The target was the FKBP-type PPIase domain of trigger factor from Methylobacterium radiotolerans.

Target sequence: GDRVTIDFVGRIDGEEFQGGKGEGIDLELGSGSFIPGFEDQLVGAKVGDKRLVKVTFPESYGAEHLAGKDAEFDVTVTKIQAAGEA

Starting minibinder: SFLIRRVVRRFFRRMYRRYSRGLSKKDRAELRALARKQARQFSRMGESVVRENPDIDIRAMSDDELLEFLKANLDLPLLIIQRQFANEVRRRR

Predicted starting complex, target first:
């Protein structure tokens, strides 16, 4: 799928959490690389788009304080690279 | 900071070597390039974290302490980066 570059700020119950902020992060849509449901909410995005992405951390997540928690991410798409069309 | 770049480069080189074992010469070269790109990206983020926290003196930290500090402040970015690398390894196996 397409590759996007994003900035994001994550919150649980309205509060930012340590390690939940990223800038200039490359993510391949459809890869399953991140939290379930995260990538799906970025499908069709354009450069400059802002999305409120809602996910639930898996119960098996390595950071105990995040496992099973509902989180919201303010995501900004800063770059899009189309999948290798040629 | 060269301290951040040194610690981050070492971490990503170890990741590359661990995950690329047994792959072809061509595949290892491609994964090495990805790991180097990821190390530069993570280093830039680490430099921003330190810049935003001017009271923190990274010169007083050991390499392990600095790495753990960076991981704690960039947990989700690091997760994404590492899974991206793991996926690229899987595509080549």
């Amino acid at each position: 799928g397409d590759r996007v570059t994003i900035d994001f700020v994550g919150r649980i119950d309205g509060e930012e959490f340590q390690g939940g902020k990223g800038e200039g992060i490359d993510l391949e849509l459809g890869s399953g690389s991140f939290i379930p449901g995260f990538e799906d909410q970025l499908v069709g995005a354009k450069v400059g788009d802002k999305r409120l992405v809602k996910v639930t951390f898996p119960e098996s997540y390595g950071a105990e304080h995040l496992a099973g928690k509902d989180a919201e991410f303010d995501v900004t798409v800063t770059k899009i690279q189309a999948a290798g069309e040629a | 900071s060269f301290l951040i770049r040194r610690v981050v480069r070492r971490f990503f080189r170890r990741m590359y070597r661990r995950y690329s074992r047994g792959l072809s010469k061509k595949d290892r070269a491609e994964l090495r390039a990805l790991a180097r790109k990821q190390a530069r990206q993570f280093s830039r983020m680490g430099e921003s974290v330190v810049r935003e926290n001017p009271d923190i003196d990274i010169r007083a930290m050991s390499d392990d302490e600095l790495l753990e500090f960076l991981k704690a402040n960039l947990d989700l970015p690091l997760l994404i980066i590492q899974r991206q690398f793991a996926n690229e390894v899987r595509r080549r196996r």

All structures and outcomes below were computed, and none was confirmed by experiment.

## Mutant 1

Binder Pro77 to Ala with Ile80 to Thr gave a predicted loss in affinity. Both original helix 3 residues had rested on target Phe8 and Ile25, with Ile80 also reaching target Phe34. The mutant could not be placed reliably, so lost hydrophobic packing was only a plausible cause.

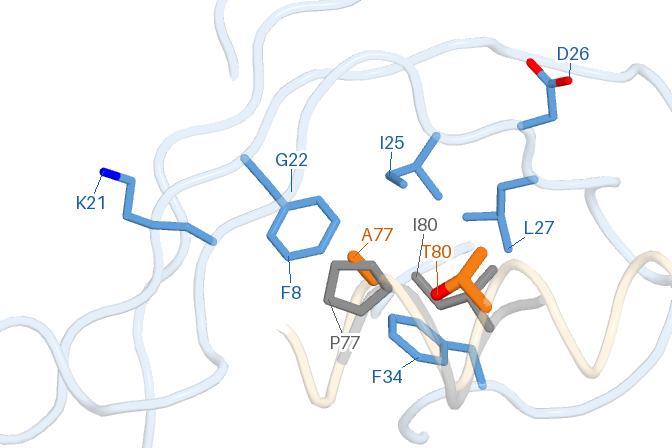
Pro77 to Ala and Ile80 to Thr near target Phe8, Ile25 and Phe34, with old side chains gray, new ones orange and target residues blue. The close-ups each come from a single predicted structure, whose polar contacts are dashed; only those that persist from model to model count as bonds in the text.

## Mutant 2

According to the model, Asp75 to Ala left binding essentially unaffected. The aspartate had leaned on target Gly19, which alanine only grazed, while binder Leu76 picked up target Tyr61. The starting design remained the incumbent.

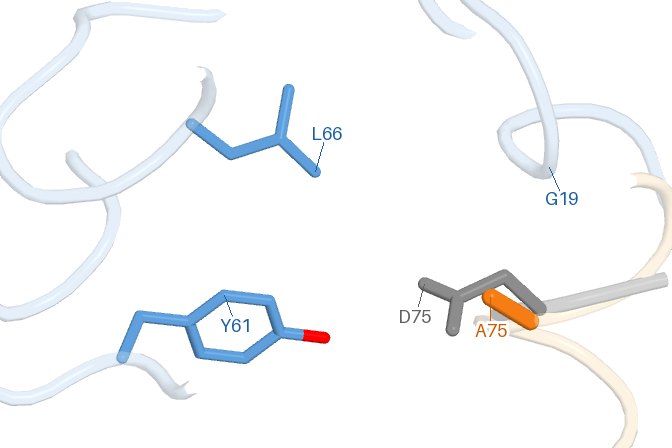
Asp75 to Ala beside target Gly19, Tyr61 and Leu66.

## Mutant 3

Ser43 to Ile seemed to help predicted binding, and this mutant became the incumbent. Neither side chain at this helix 2 position held a lasting target contact, although binder Leu76 gained packing against target Tyr61. The benefit was presumably indirect.

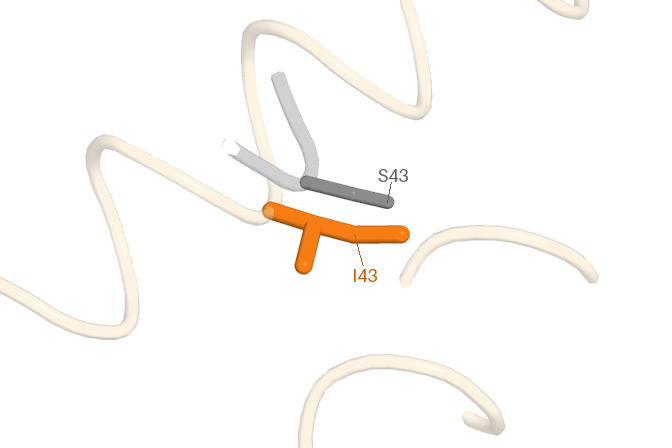
Ser43 to Ile, with no target residue near enough to draw.

## Mutant 4

Asn73 to Thr with Asp75 to Tyr produced no real change in computed affinity. Position 73 traded a hydrogen bond to target Gln18 for a backbone one with target Gly19. Position 75 gave up its bond to target Tyr61 and reached target Ala63 and Leu66. These exchanges may have cancelled, and neither mutation was kept.

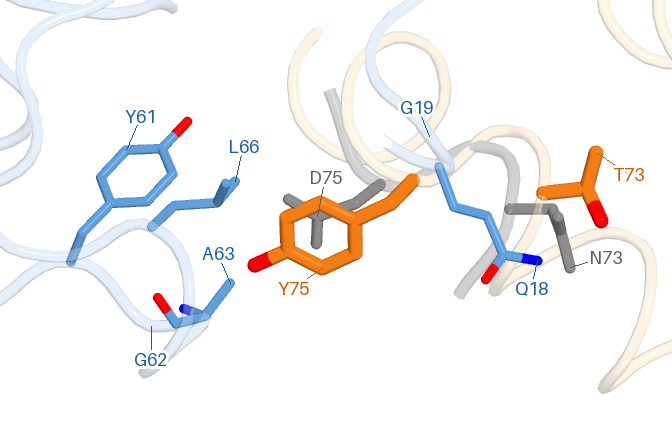
Asn73 to Thr and Asp75 to Tyr near target Gln18, Gly19, Ala63 and Leu66.

## Mutant 5

In the model, Ser48 to Arg with Asp75 to Glu increased binding, and both entered the incumbent. Ser48 had lacked a stable partner, whereas arginine formed a salt bridge with target Glu23, despite lying against the target's positive Lys21. Glu75 only skimmed the target loops, losing the hydrogen bond to Tyr61 there. The new bridge was an attractive explanation, but the mutations were not tested separately.

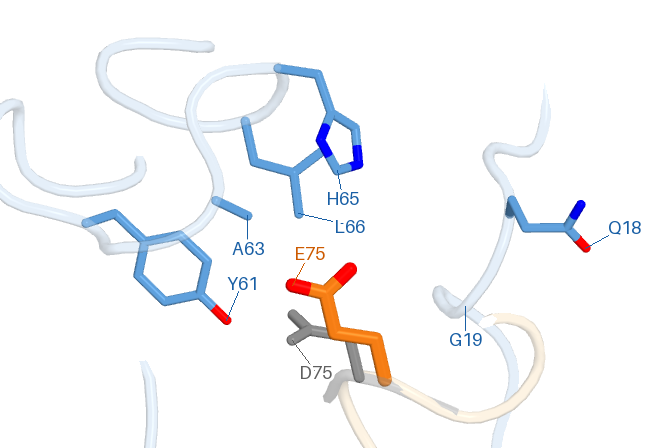
Asp75 to Glu among target Gln18, Gly19, Tyr61 and His65.

## Mutant 6

Asn73 to Arg with Asn87 to Asp appeared to hurt modelled binding, and both were dropped. Arg73 gained a hydrogen bond to target Gln18, but position 87 lost its bond to target Ser33. Salt bridges from binder Lys37 to target Asp26 and binder Glu88 to target Arg3 also disappeared, perhaps outweighing the gain.

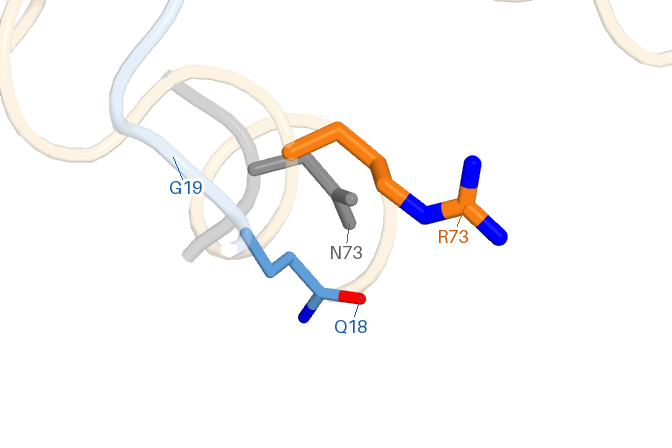
Asn73 to Arg next to target Gln18 and Gly19.

## Mutant 7

Gln84 to Lys came back with a predicted loss in affinity and was discarded. Glutamine had hydrogen-bonded to the backbone of target Asp26. Lysine, which can donate hydrogen bonds but cannot accept them as an amide does, found no consistent partner. Binder Asn87 also let go of target Ser33.

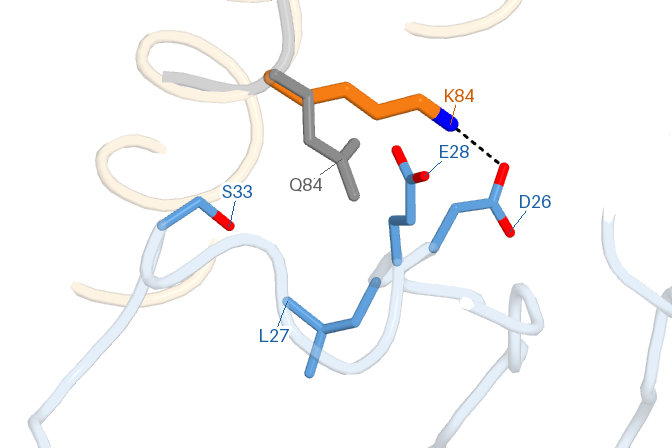
Gln84 to Lys near target Asp26, Glu28 and Ser33.

## Mutant 8

By the model's account, Ile81 to Met with Gln84 to Asn strengthened binding, giving a new incumbent. Met81 only brushed target Ile25, as isoleucine had, and the shorter amide at 84 preserved the bond to the target's Asp26 backbone. Binder Gln41 lost a hydrogen bond to that same residue, so the contacts did not explain the improvement.

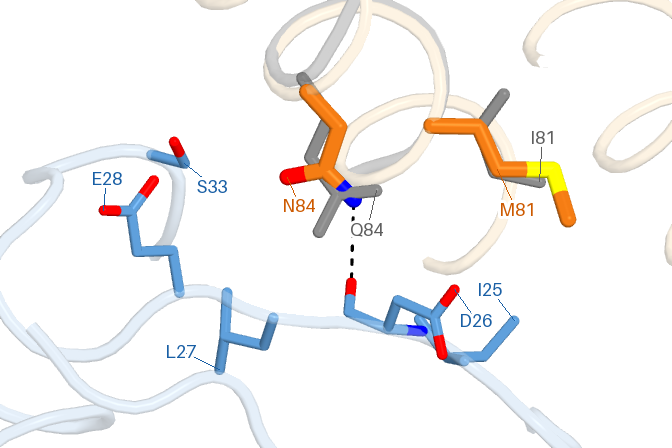
Ile81 to Met and Gln84 to Asn alongside target Ile25 and Asp26.

## Mutant 9

Leu74 to Gln with Glu75 to His seemed not to matter for predicted binding, and the incumbent stood. Position 74 stayed at the margin. His75 settled against target Gly19 and Tyr61 and hydrogen-bonded to the latter, but this closer contact brought no evident reward.

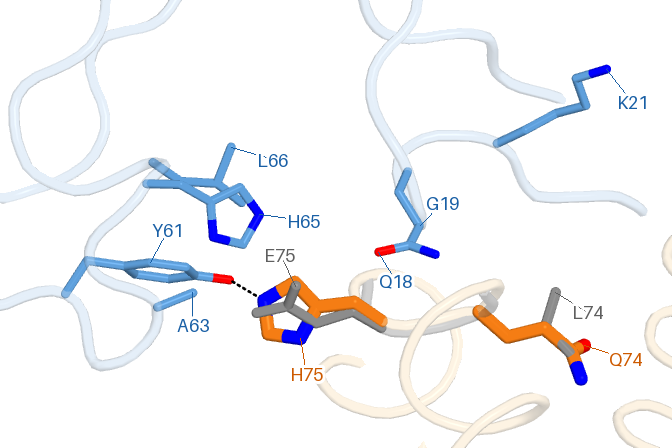
Leu74 to Gln and Glu75 to His near target Gly19, Lys21 and Tyr61.

## Mutant 10

Tyr19 to Gln with Leu76 to Ala showed about the same computed affinity and was not retained. Binder position 19 had no regular target contact either way. Leu76 had nestled among target Phe8, Phe17, Phe34, Phe57 and Phe73. Alanine kept Phe8, Phe34 and the backbone hydrogen bond with target Gly19. New packing by binder Asn73, Glu75 and Pro77 may have compensated for the rest.

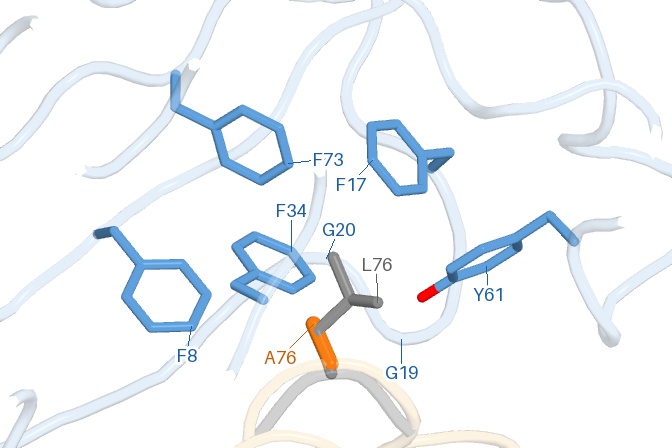
Leu76 to Ala facing target Phe8, Phe17, Phe34 and Phe73.

## Mutant 11

According to the model, Pro77 to Trp decreased binding sharply, and it was rejected. Proline had fitted against target Phe8, Lys21 and Ile25, while tryptophan lay on target Gly22 and Ile25. Binder Met45 lost target Ile25, and binder Glu52 lost its salt bridge with target Lys21, suggesting that the bulky ring disturbed helix 2 as well.

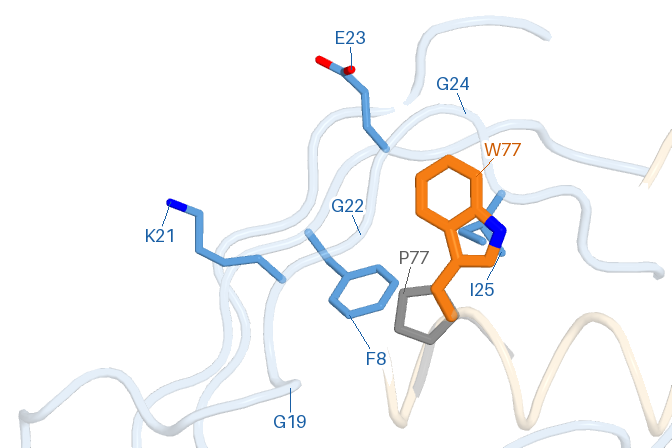
Pro77 to Trp beside target Phe8, Lys21, Gly22 and Ile25.

## Mutant 12

Arg48 to Lys appeared to make little difference to predicted binding, so arginine stayed. Lysine maintained the salt bridge with target Glu23, which suggested that either long, positive side chain could serve.

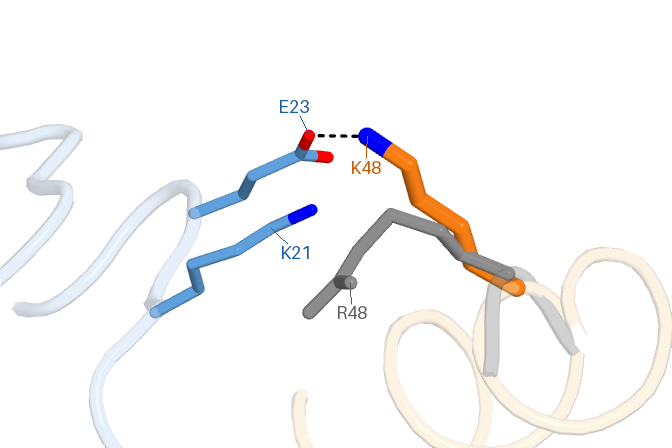
Arg48 to Lys opposite target Lys21 and Glu23.

## Mutant 13

Ala72 to Pro with Glu75 to Asp brought no appreciable change in modelled affinity, and the incumbent held. Position 72 remained peripheral, while Asp75 recovered its contacts with target Gly19 and Tyr61. This hinted, without isolating it, that Arg48 had mattered more than Glu75 in mutant 5.

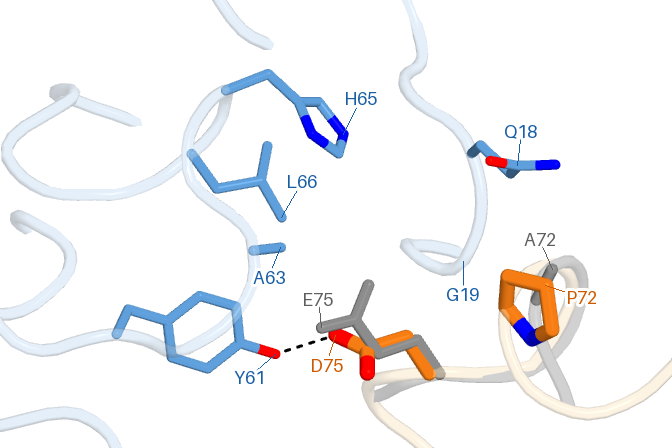
Ala72 to Pro and Glu75 to Asp near target Gln18, Gly19 and Tyr61.

## Mutant 14

The model indicated that Glu88 to Val weakened binding, and it was set aside. Glutamate had paired with target Arg3, apparently a worthwhile bridge even with the target's negative Glu28 nearby. Short, uncharged valine held no contact, and binder Asn87 lost its bond to target Ser33.

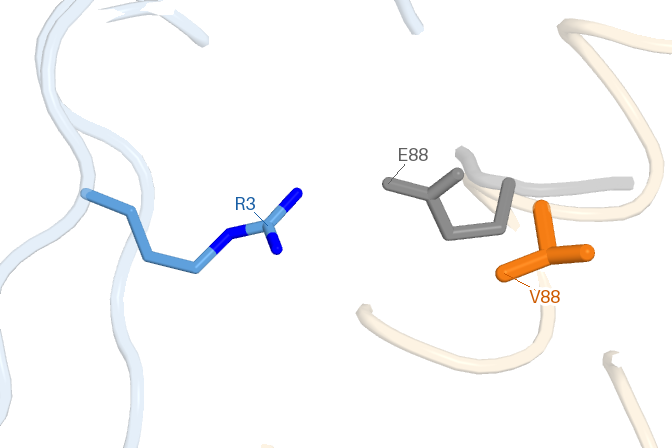
Glu88 to Val across from target Arg3.

## Mutant 15

Leu76 to Gln with Asn84 to Gln seemed to harm predicted binding, and neither was kept. Gln76 hydrogen-bonded to target Tyr61 but lost target Phe17, Phe57 and Phe73, while Gln84 still bonded to the target's Asp26 backbone. A polar amide probably suited the aromatic pocket poorly, though undoing part of mutant 8 could also have contributed.

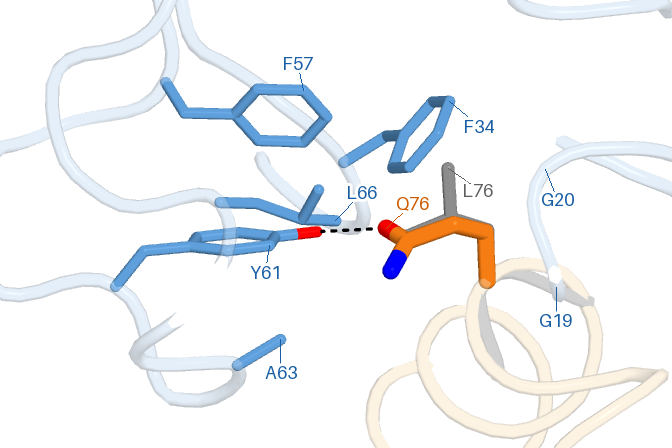
Leu76 to Gln among target Gly19, Phe34, Phe57 and Tyr61.

## Mutant 16

Arg91 to Asn registered a loss in computed affinity and was not adopted. Arginine had formed a salt bridge with target Glu28, which the shorter, neutral asparagine could not replace. The bridge between binder Glu88 and target Arg3 vanished too.

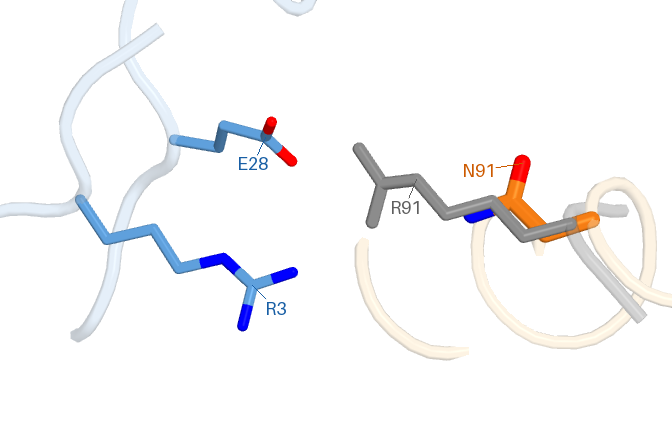
Arg91 to Asn near target Arg3 and Glu28.

## Mutant 17

In the model, Arg91 to Leu reduced binding, leaving the incumbent in place. Leucine did not engage the target, and the same salt bridges broke. Since polar and hydrophobic replacements fared alike, arginine's charge and reach were probably what counted.

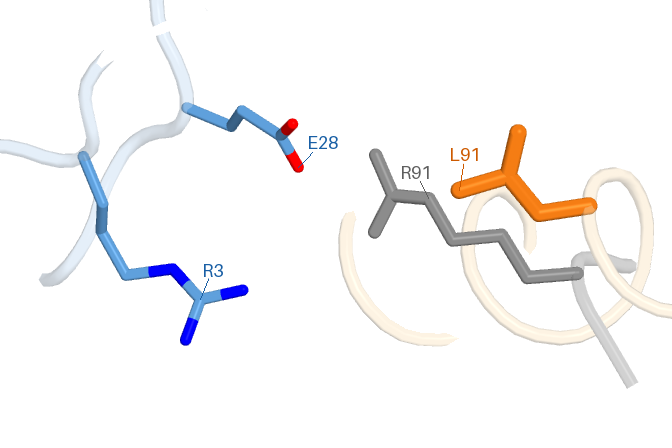
Arg91 to Leu near target Arg3 and Glu28.

## The best design and what the target wanted

Mutant 8 was the overall best, carrying Ser43 to Ile, Ser48 to Arg, Asp75 to Glu, Ile81 to Met and Gln84 to Asn. It was predicted to bind far better than the start, with a confidently modelled interface.

Final sequence: SFLIRRVVRRFFRRMYRRYSRGLSKKDRAELRALARKQARQFIRMGERVVRENPDIDIRAMSDDELLEFLKANLELPLLIMQRNFANEVRRRR

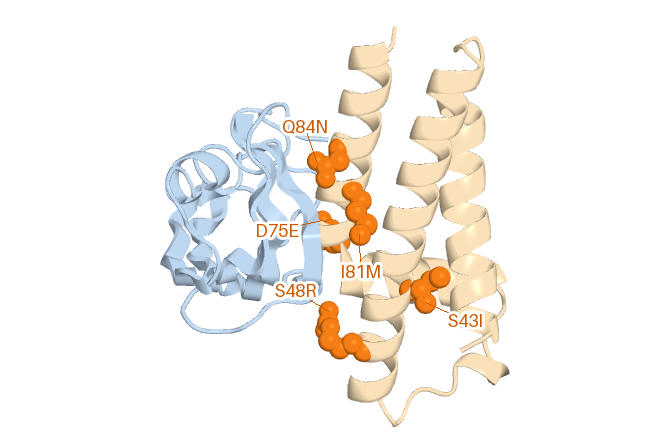
The whole final complex, with the target pale blue, the binder pale orange and side chains that differ from the start as orange spheres.

The predictions favored a hydrophobic center on helix 3, where binder Leu76, Pro77, Leu79 and Ile80 covered the target surface around Phe8, Ile25 and Phe34. Compact proline suited position 77, and tryptophan there was the clearest thing to avoid. Changing 77 and 80 together to alanine and threonine was also unfavorable. Position 76 tolerated alanine but did worse with glutamine, each tested alongside another mutation.

Around that center, the predictions favored complementary charges: arginine or lysine at binder 48 for target Glu23, glutamate at 88 for target Arg3, and arginine at 91 for target Glu28. The neutral replacements at 88 and 91 all cost predicted affinity. Binder Lys37 and Glu52 also formed salt bridges but were never varied. An amide was preferred over lysine at 84, facing the target's Asp26 backbone, and isoleucine over serine at 43, outside the direct contacts. Binder position 75 accepted varied side chains, and extra contacts there offered no clear predicted benefit.